# Mutating a minibinder against 3-deoxy-manno-octulosonate cytidylyltransferase

The target is 3-deoxy-manno-octulosonate cytidylyltransferase from Lentisphaerota.

Target sequence: MNKKKETVAVIIPSRYASTRFPAKALAPLCGRPMVQHVVEKATASQADLVLVATDHELIRDAVESFGGRAVMTAVDHPSGTDRIAEAVRRSGEDIDIIINVQGDEPLIPTSVIDELIDIMKSDPTLEMATVAVPGNRETMTENNVKVVFGADKFALYFSRSMIPFCRAGGVPAQVYLHWGIYAYRRSALEKFVKLPPGVLENCEKLEQLRALENGIRIYVHVSDLESIGVDTPADLERAERKLREMMENGN

Starting binder sequence: MSREELKARLRGVLGEMMALIEARHREGKISEELYREAIEVLRRAEEEGGSNYRYYMDLMKVFVELERENPEFMRVMRPYFKELLRLMFELSR

Here is the predicted structure of the unmutated complex.
Amino acid sequence: MNKKKETVAVIIPSRYASTRFPAKALAPLCGRPMVQHVVEKATASQADLVLVATDHELIRDAVESFGGRAVMTAVDHPSGTDRIAEAVRRSGEDIDIIINVQGDEPLIPTSVIDELIDIMKSDPTLEMATVAVPGNRETMTENNVKVVFGADKFALYFSRSMIPFCRAGGVPAQVYLHWGIYAYRRSALEKFVKLPPGVLENCEKLEQLRALENGIRIYVHVSDLESIGVDTPADLERAERKLREMMENGN
Amino acid sequence: MSREELKARLRGVLGEMMALIEARHREGKISEELYREAIEVLRRAEEEGGSNYRYYMDLMKVFVELERENPEFMRVMRPYFKELLRLMFELSR
């Protein structure tokens, strides 16, 4: 029996107001809005749809001006995940799998998006998946989220503390950094956003812990690739330098 | 469109925006401090626009604040602001 074809959407949440970096999605990067770079990477993926979920007409209009598709969402969402859930409902599309890609990752590798899509399609029982990369114990801080997972690749826990703890004389374990890109089955996304914030979620300030606290399993895909997120002007300058180098080298 | 033509359009859009902001300020709807910041940032656009991320941050900080204080006025400003951003991106290429 052939499996039913599943519709995959990449959804990029992009809010307008921020005290730290207002309208970051529209920040110029190599002569184009930062969100345009993310949309282009996602459009090159296996996804059937790429949507920008925003709360402001300026962002919507910019996305539409470069040929992208935007969905208007409420201003007062507490998280990007809630914004994505609204965008799924408002899109009018029969979306089965959602890939959450942040608007501030203009260098995200398309292959990582494809890997998450492949994982979700390979096992229809998967509710959520995310990405981890190998980390270095000596450079990690509480701003780095660590993930431990079982032999079956499902997350056991996420923490800002160093996990696993390796006692002196023990066999060292590889530390994994969590990369906050997610895949959701539609039903899992809908369930997730209706759950109240969890105790561990509030303690760690890690939204994904709500899933673990409520029996939603998270599959962890290990990748050797990293992305440069843009949070500061220095990050933007670094991202621009890398993009210009790629274009000058004929790739 | 030539760079000179883009700059001429930019100056036109800036002039319209400054006139609208000044009129709103004369109505007492924009604080003196925000008014001065808005006019200053718009005057910098021709020389500092494009890929100057510091200018972009200054511009957006002002416009988010104008919208917070004056949401209905910013509906009038929106077409001009969209054109300003478009021109700045084209000039930054």

All structures and effects on binding here are computed predictions, not measurements.

## V64W

How would you describe the impact on binding of V64W, in the binder's third helix?

Prediction: Negative, most likely. In the starting design, our first reference, binder Val64 rests against target Tyr16 and Pro22. The tryptophan mutant cannot be placed reliably on the target, so its contacts are unknown. A reasonable inference is that the indole ring is too bulky for a space that suits valine. We keep Val64.

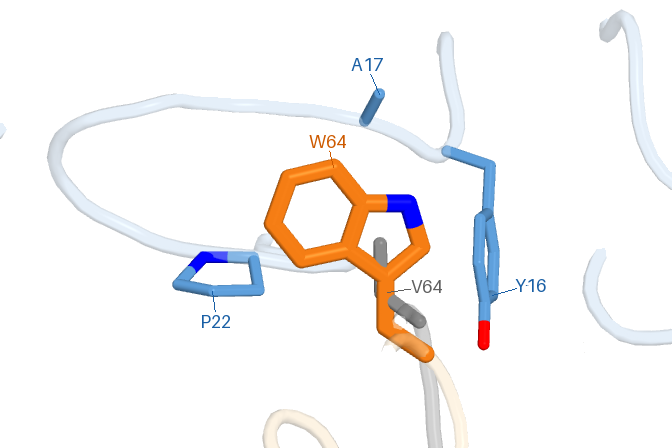
V64W, with the old side chain in gray, the new one in orange, and target Tyr16, Ala17 and Pro22 in blue. These views use one predicted model apiece and draw its polar contacts as dashes; the text follows the consensus of the predictions, so the two can differ.

## M60Y

Does M60Y, one turn earlier on that helix, bring about stronger binding than that of the reference?

Prediction: No, modelled binding weakens sharply. Binder Met60 lies against target Tyr16, Pro22 and Ala23, whereas the mutant yields no trustworthy arrangement of the complex. Methionine can bend to follow an uneven surface, and a rigid aromatic ring probably cannot do the same here. Met60 stays.

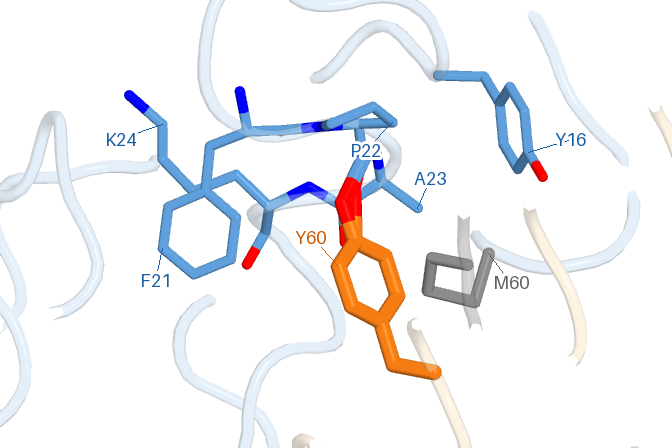
M60Y among target Tyr16, Phe21, Pro22, Ala23 and Lys24.

## E67L

Does E67L, further along helix 3, leave binding unchanged?

Prediction: No, predicted binding goes down a long way. Binder Glu67 hydrogen-bonds to target Tyr16 and His56 and also leans on the histidine. How the mutant would sit is uncertain, but a leucine side chain cannot make hydrogen bonds, which may account for the loss. The reference retains Glu67.

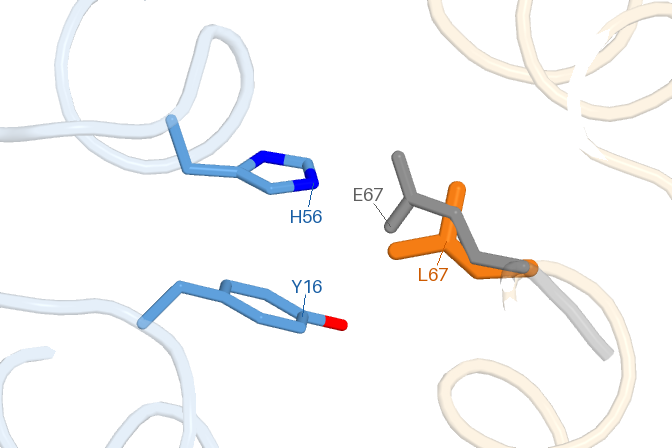
E67L beside target Tyr16 and His56.

## V64L

Is binding better after V64L, which adds a single carbon to this helix 3 side chain, or not?

Prediction: Not better. It is expected to be worse. Binder Leu64 still meets target Tyr16 but loses valine's contact with Pro22. Elsewhere, the salt bridge between binder Lys82 and target Asp61 disappears. Since leucine and tryptophan both fall short, the site seems to prefer the compact valine, which remains in place.

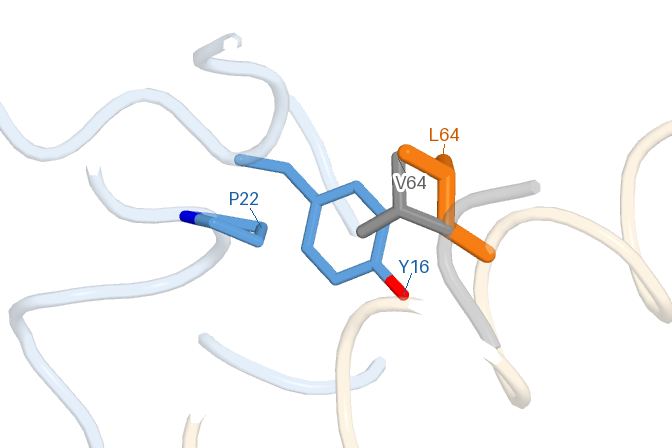
V64L next to target Tyr16 and Pro22.

## K82L

What impact on binding would you expect from K82L, in the binder's fourth helix?

Prediction: Positive, most likely. Binder Lys82 lies against target Leu58 and Asp61 and forms a salt bridge with the latter. Leucine gives up the bridge, stays against both residues and also reaches target Ala62. On helix 3, binder Tyr53 gains packing and a hydrogen bond with target Glu240, and binder Glu67 settles against target Tyr16.

The nonpolar surface of Leu58 and Ala62 plausibly suits leucine better than lysine. The lost bridge may also cost little, because binder Arg78 pairs with target Asp61 in this mutant. K82L is carried forward as the new reference.

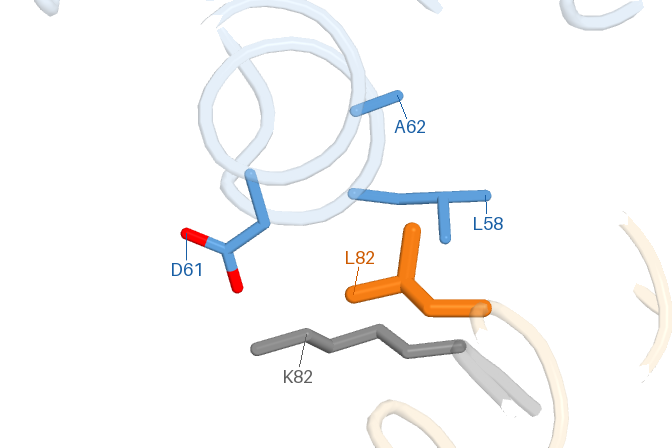
K82L with target Leu58, Asp61 and Ala62.

## R78K

Does R78K, a turn earlier on helix 4, give stronger binding than the K82L reference?

Prediction: No, computed binding weakens. Binder Arg78 touches target Glu57 and Leu58 and bridges to Asp61, while sitting near the positive charge of target Arg60. Lysine preserves the bridge, the Leu58 contact and the unfavorable neighbor, but loses Glu57. Binder Glu67 also stops packing against target Tyr16. With the charge unchanged, arginine's longer reach and broad tip are the likely difference. We keep Arg78.

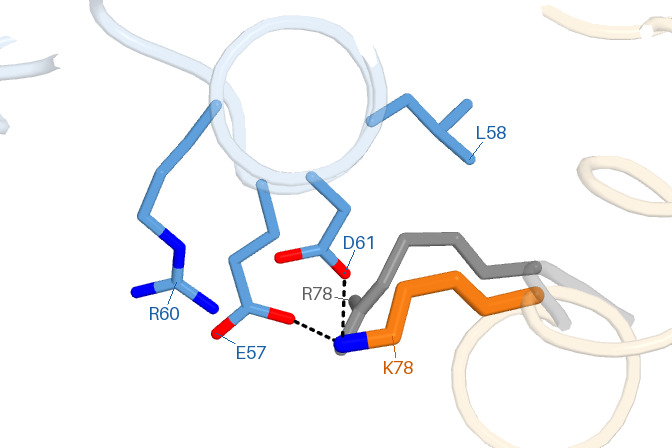
R78K near target Glu57, Leu58, Arg60 and Asp61.

## F89W

Does F89W, toward the end of helix 4, leave binding unchanged?

Prediction: No, predicted binding goes up, and by a large margin. Binder Phe89 sits against target Pro28, Gly31, Arg32 and Pro33. Tryptophan lets go of Gly31, holds the rest and extends to target Leu26 and Ala62. It also hydrogen-bonds to the backbone of Leu26, something an indole NH can do and a phenyl ring cannot.

Nearby, binder Leu85 now meets target Leu58, and binder Met88 and Ser92 meet target Pro28, although binder Glu67 loses its packing against target Tyr16. The larger ring, its hydrogen bond and the closer fit of the helix probably all contribute. The reference now carries K82L and F89W.

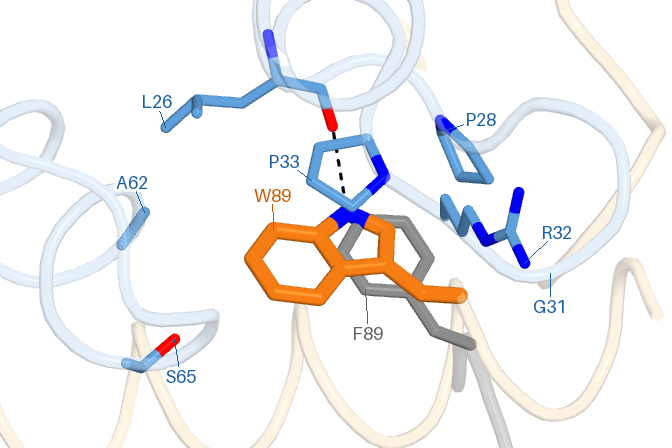
F89W with target Leu26, Pro28, Gly31, Arg32, Pro33, Ala62 and Ser65.

## R93A

Is binding better after R93A, at the binder's C-terminus, or not?

Prediction: Not better; essentially unchanged in the model. Binder Arg93 lies just beyond the helix and only grazes target Cys30, Gly31 and Arg244, as does alanine. The long, charged side chain apparently adds little here. The mutation is not adopted.

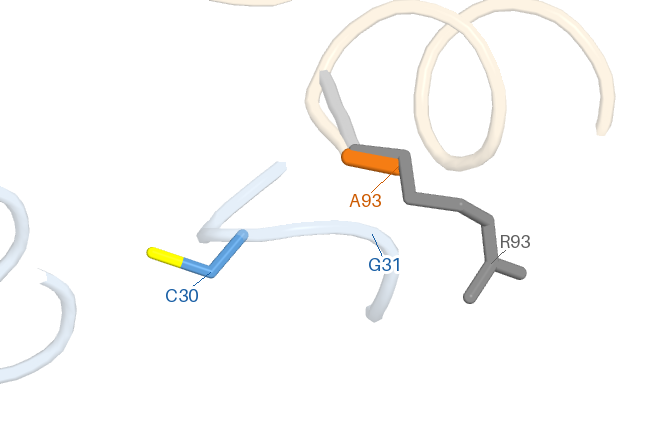
R93A near target Cys30 and Gly31.

## E67D

How would you describe the impact on binding of E67D, which shortens this acidic side chain on helix 3?

Prediction: Negligible, most likely. In the current reference, binder Glu67 touches and hydrogen-bonds to target His56. Aspartate does both with His56 and with target Tyr16, yet the added contacts bring no clear gain. Set beside E67L, which was made in the starting design, this suggests that hydrogen-bonding ability matters more here than exact length. Glu67 stays.

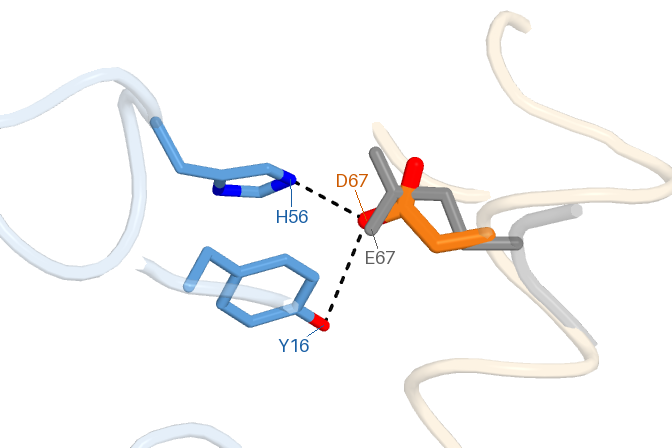
E67D beside target Tyr16 and His56.

## Y53K

Does Y53K, early in helix 3, bring about stronger binding than that of the reference?

Prediction: No; modelled binding roughly matches the reference. Binder Tyr53 lies along target Pro233, Leu236, Glu237 and Glu240, hydrogen-bonding to the last. Lysine keeps Pro233, Leu236 and Glu237, makes a salt bridge with Glu240 and hydrogen-bonds to the backbone of target Pro28. Binder Arg54 gains contact with Pro233, while binder Tyr56 loses its hydrogen bond to the backbone of target Ala27. Gains and losses appear to cancel, and we keep Tyr53.

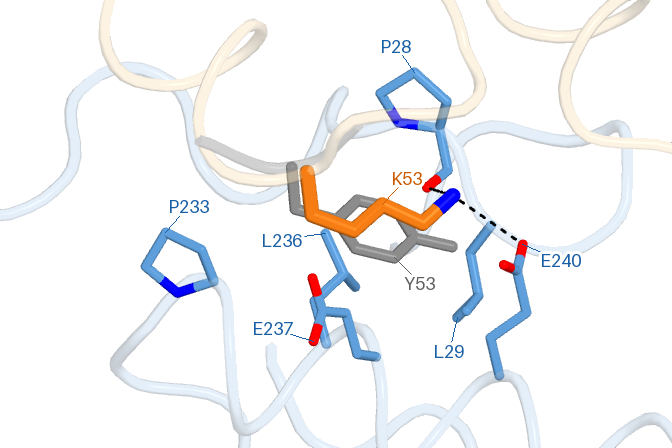
Y53K among target Pro28, Leu29, Pro233, Leu236, Glu237 and Glu240.

## F63M

Does F63M, which trades a ring on helix 3 for a flexible chain, leave binding unchanged?

Prediction: Yes, it is expected to be about the same. Whether phenylalanine or methionine, binder residue 63 makes only glancing contact with target Tyr16, so there is probably little at the interface to gain or lose. Phe63 is retained.

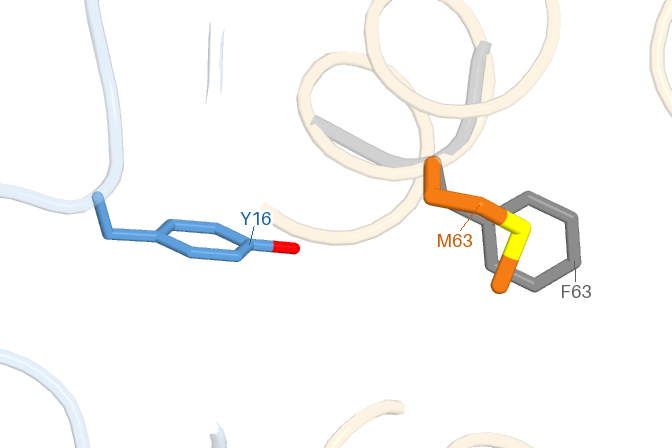
F63M near target Tyr16.

## M57V

Is binding better after M57V, which puts a short, branched side chain on helix 3, or not?

Prediction: Not better; computed binding hardly moves. Binder Met57 contacts target Phe21 and Pro233, and valine reaches the same residues. Methionine's extra length therefore seems dispensable, but shortening it offers no advantage, and the reference stands.

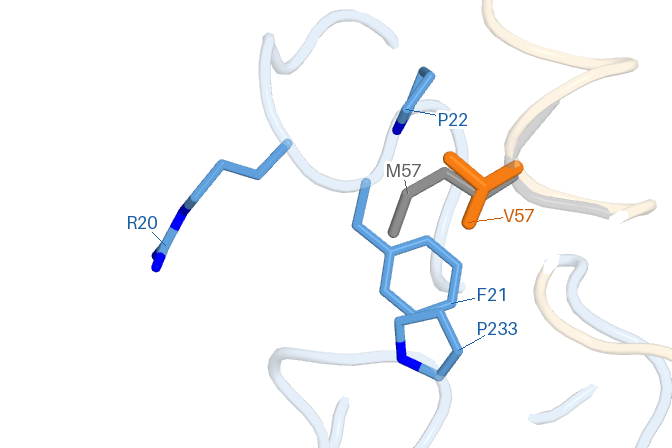
M57V with target Arg20, Phe21, Pro22 and Pro233.

## L85E

How would you describe the impact on binding of L85E, between binder Leu82 and Trp89 on helix 4?

Prediction: Strongly negative, most likely. Binder Leu85 rests against target Leu58, and the glutamate mutant has no dependable bound model from which to read contacts. Presumably a carboxylate at this hydrophobic spot would have to shed water without compensation, and the target's acidic Glu57 and Asp61 might repel it as well. We keep Leu85.

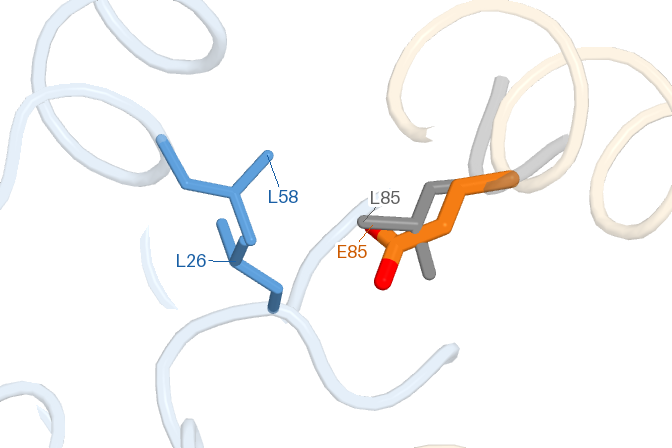
L85E beside target Leu26 and Leu58.

## M57N

Does M57N, which places a polar amide on helix 3, give stronger binding than the reference?

Prediction: No; predicted binding is about level with the reference. Like methionine, binder Asn57 touches target Phe21 and Pro233, and binder Arg54 picks up a contact with Pro233. As valine is accepted too, this position appears undemanding about both length and polarity. Met57 stays.

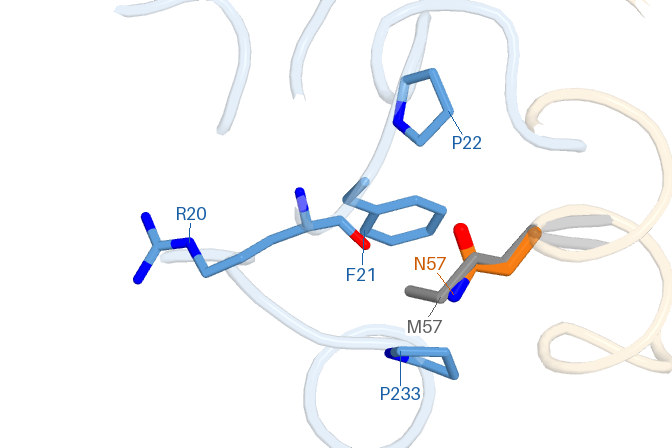
M57N with target Arg20, Phe21, Pro22 and Pro233.

## K82L with F89W

The best design overall carries K82L and F89W. It is predicted to bind far better than the starting design, and its interface is modelled with confidence.

Final binder sequence: MSREELKARLRGVLGEMMALIEARHREGKISEELYREAIEVLRRAEEEGGSNYRYYMDLMKVFVELERENPEFMRVMRPYFLELLRLMWELSR

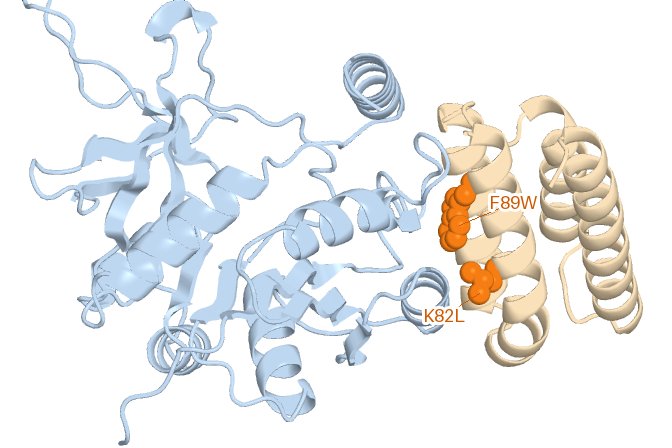
The whole final complex, with the target in pale blue, the binder in pale orange, and the K82L and F89W side chains as orange spheres.

So what does this target want from a binder? On helix 4, the predictions favor a hydrophobic stripe: leucine at 82 against target Asp61 and Ala62, leucine at 85 against target Leu58 and, above all, tryptophan at 89, which contacts the target loop around Pro28 and Pro33 and hydrogen-bonds to the Leu26 backbone. At binder position 78, beside the target's Glu57 and Asp61, they prefer arginine to lysine.

On helix 3, they favor flexible Met60 and compact Val64 against target Tyr16 and Pro22, with glutamate or aspartate at 67 to hydrogen-bond to target His56. Binder Tyr56 also packs and hydrogen-bonds along the target loop, though no mutant tests it. Binder position 53 accepts tyrosine or lysine, each offering packing and a polar partner for target Glu240, while positions 57, 63 and 93 tolerate the substitutions tried. The predictions argue against an aromatic ring at 60, extra bulk at 64, a nonpolar side chain at 67 and a negative charge at 85.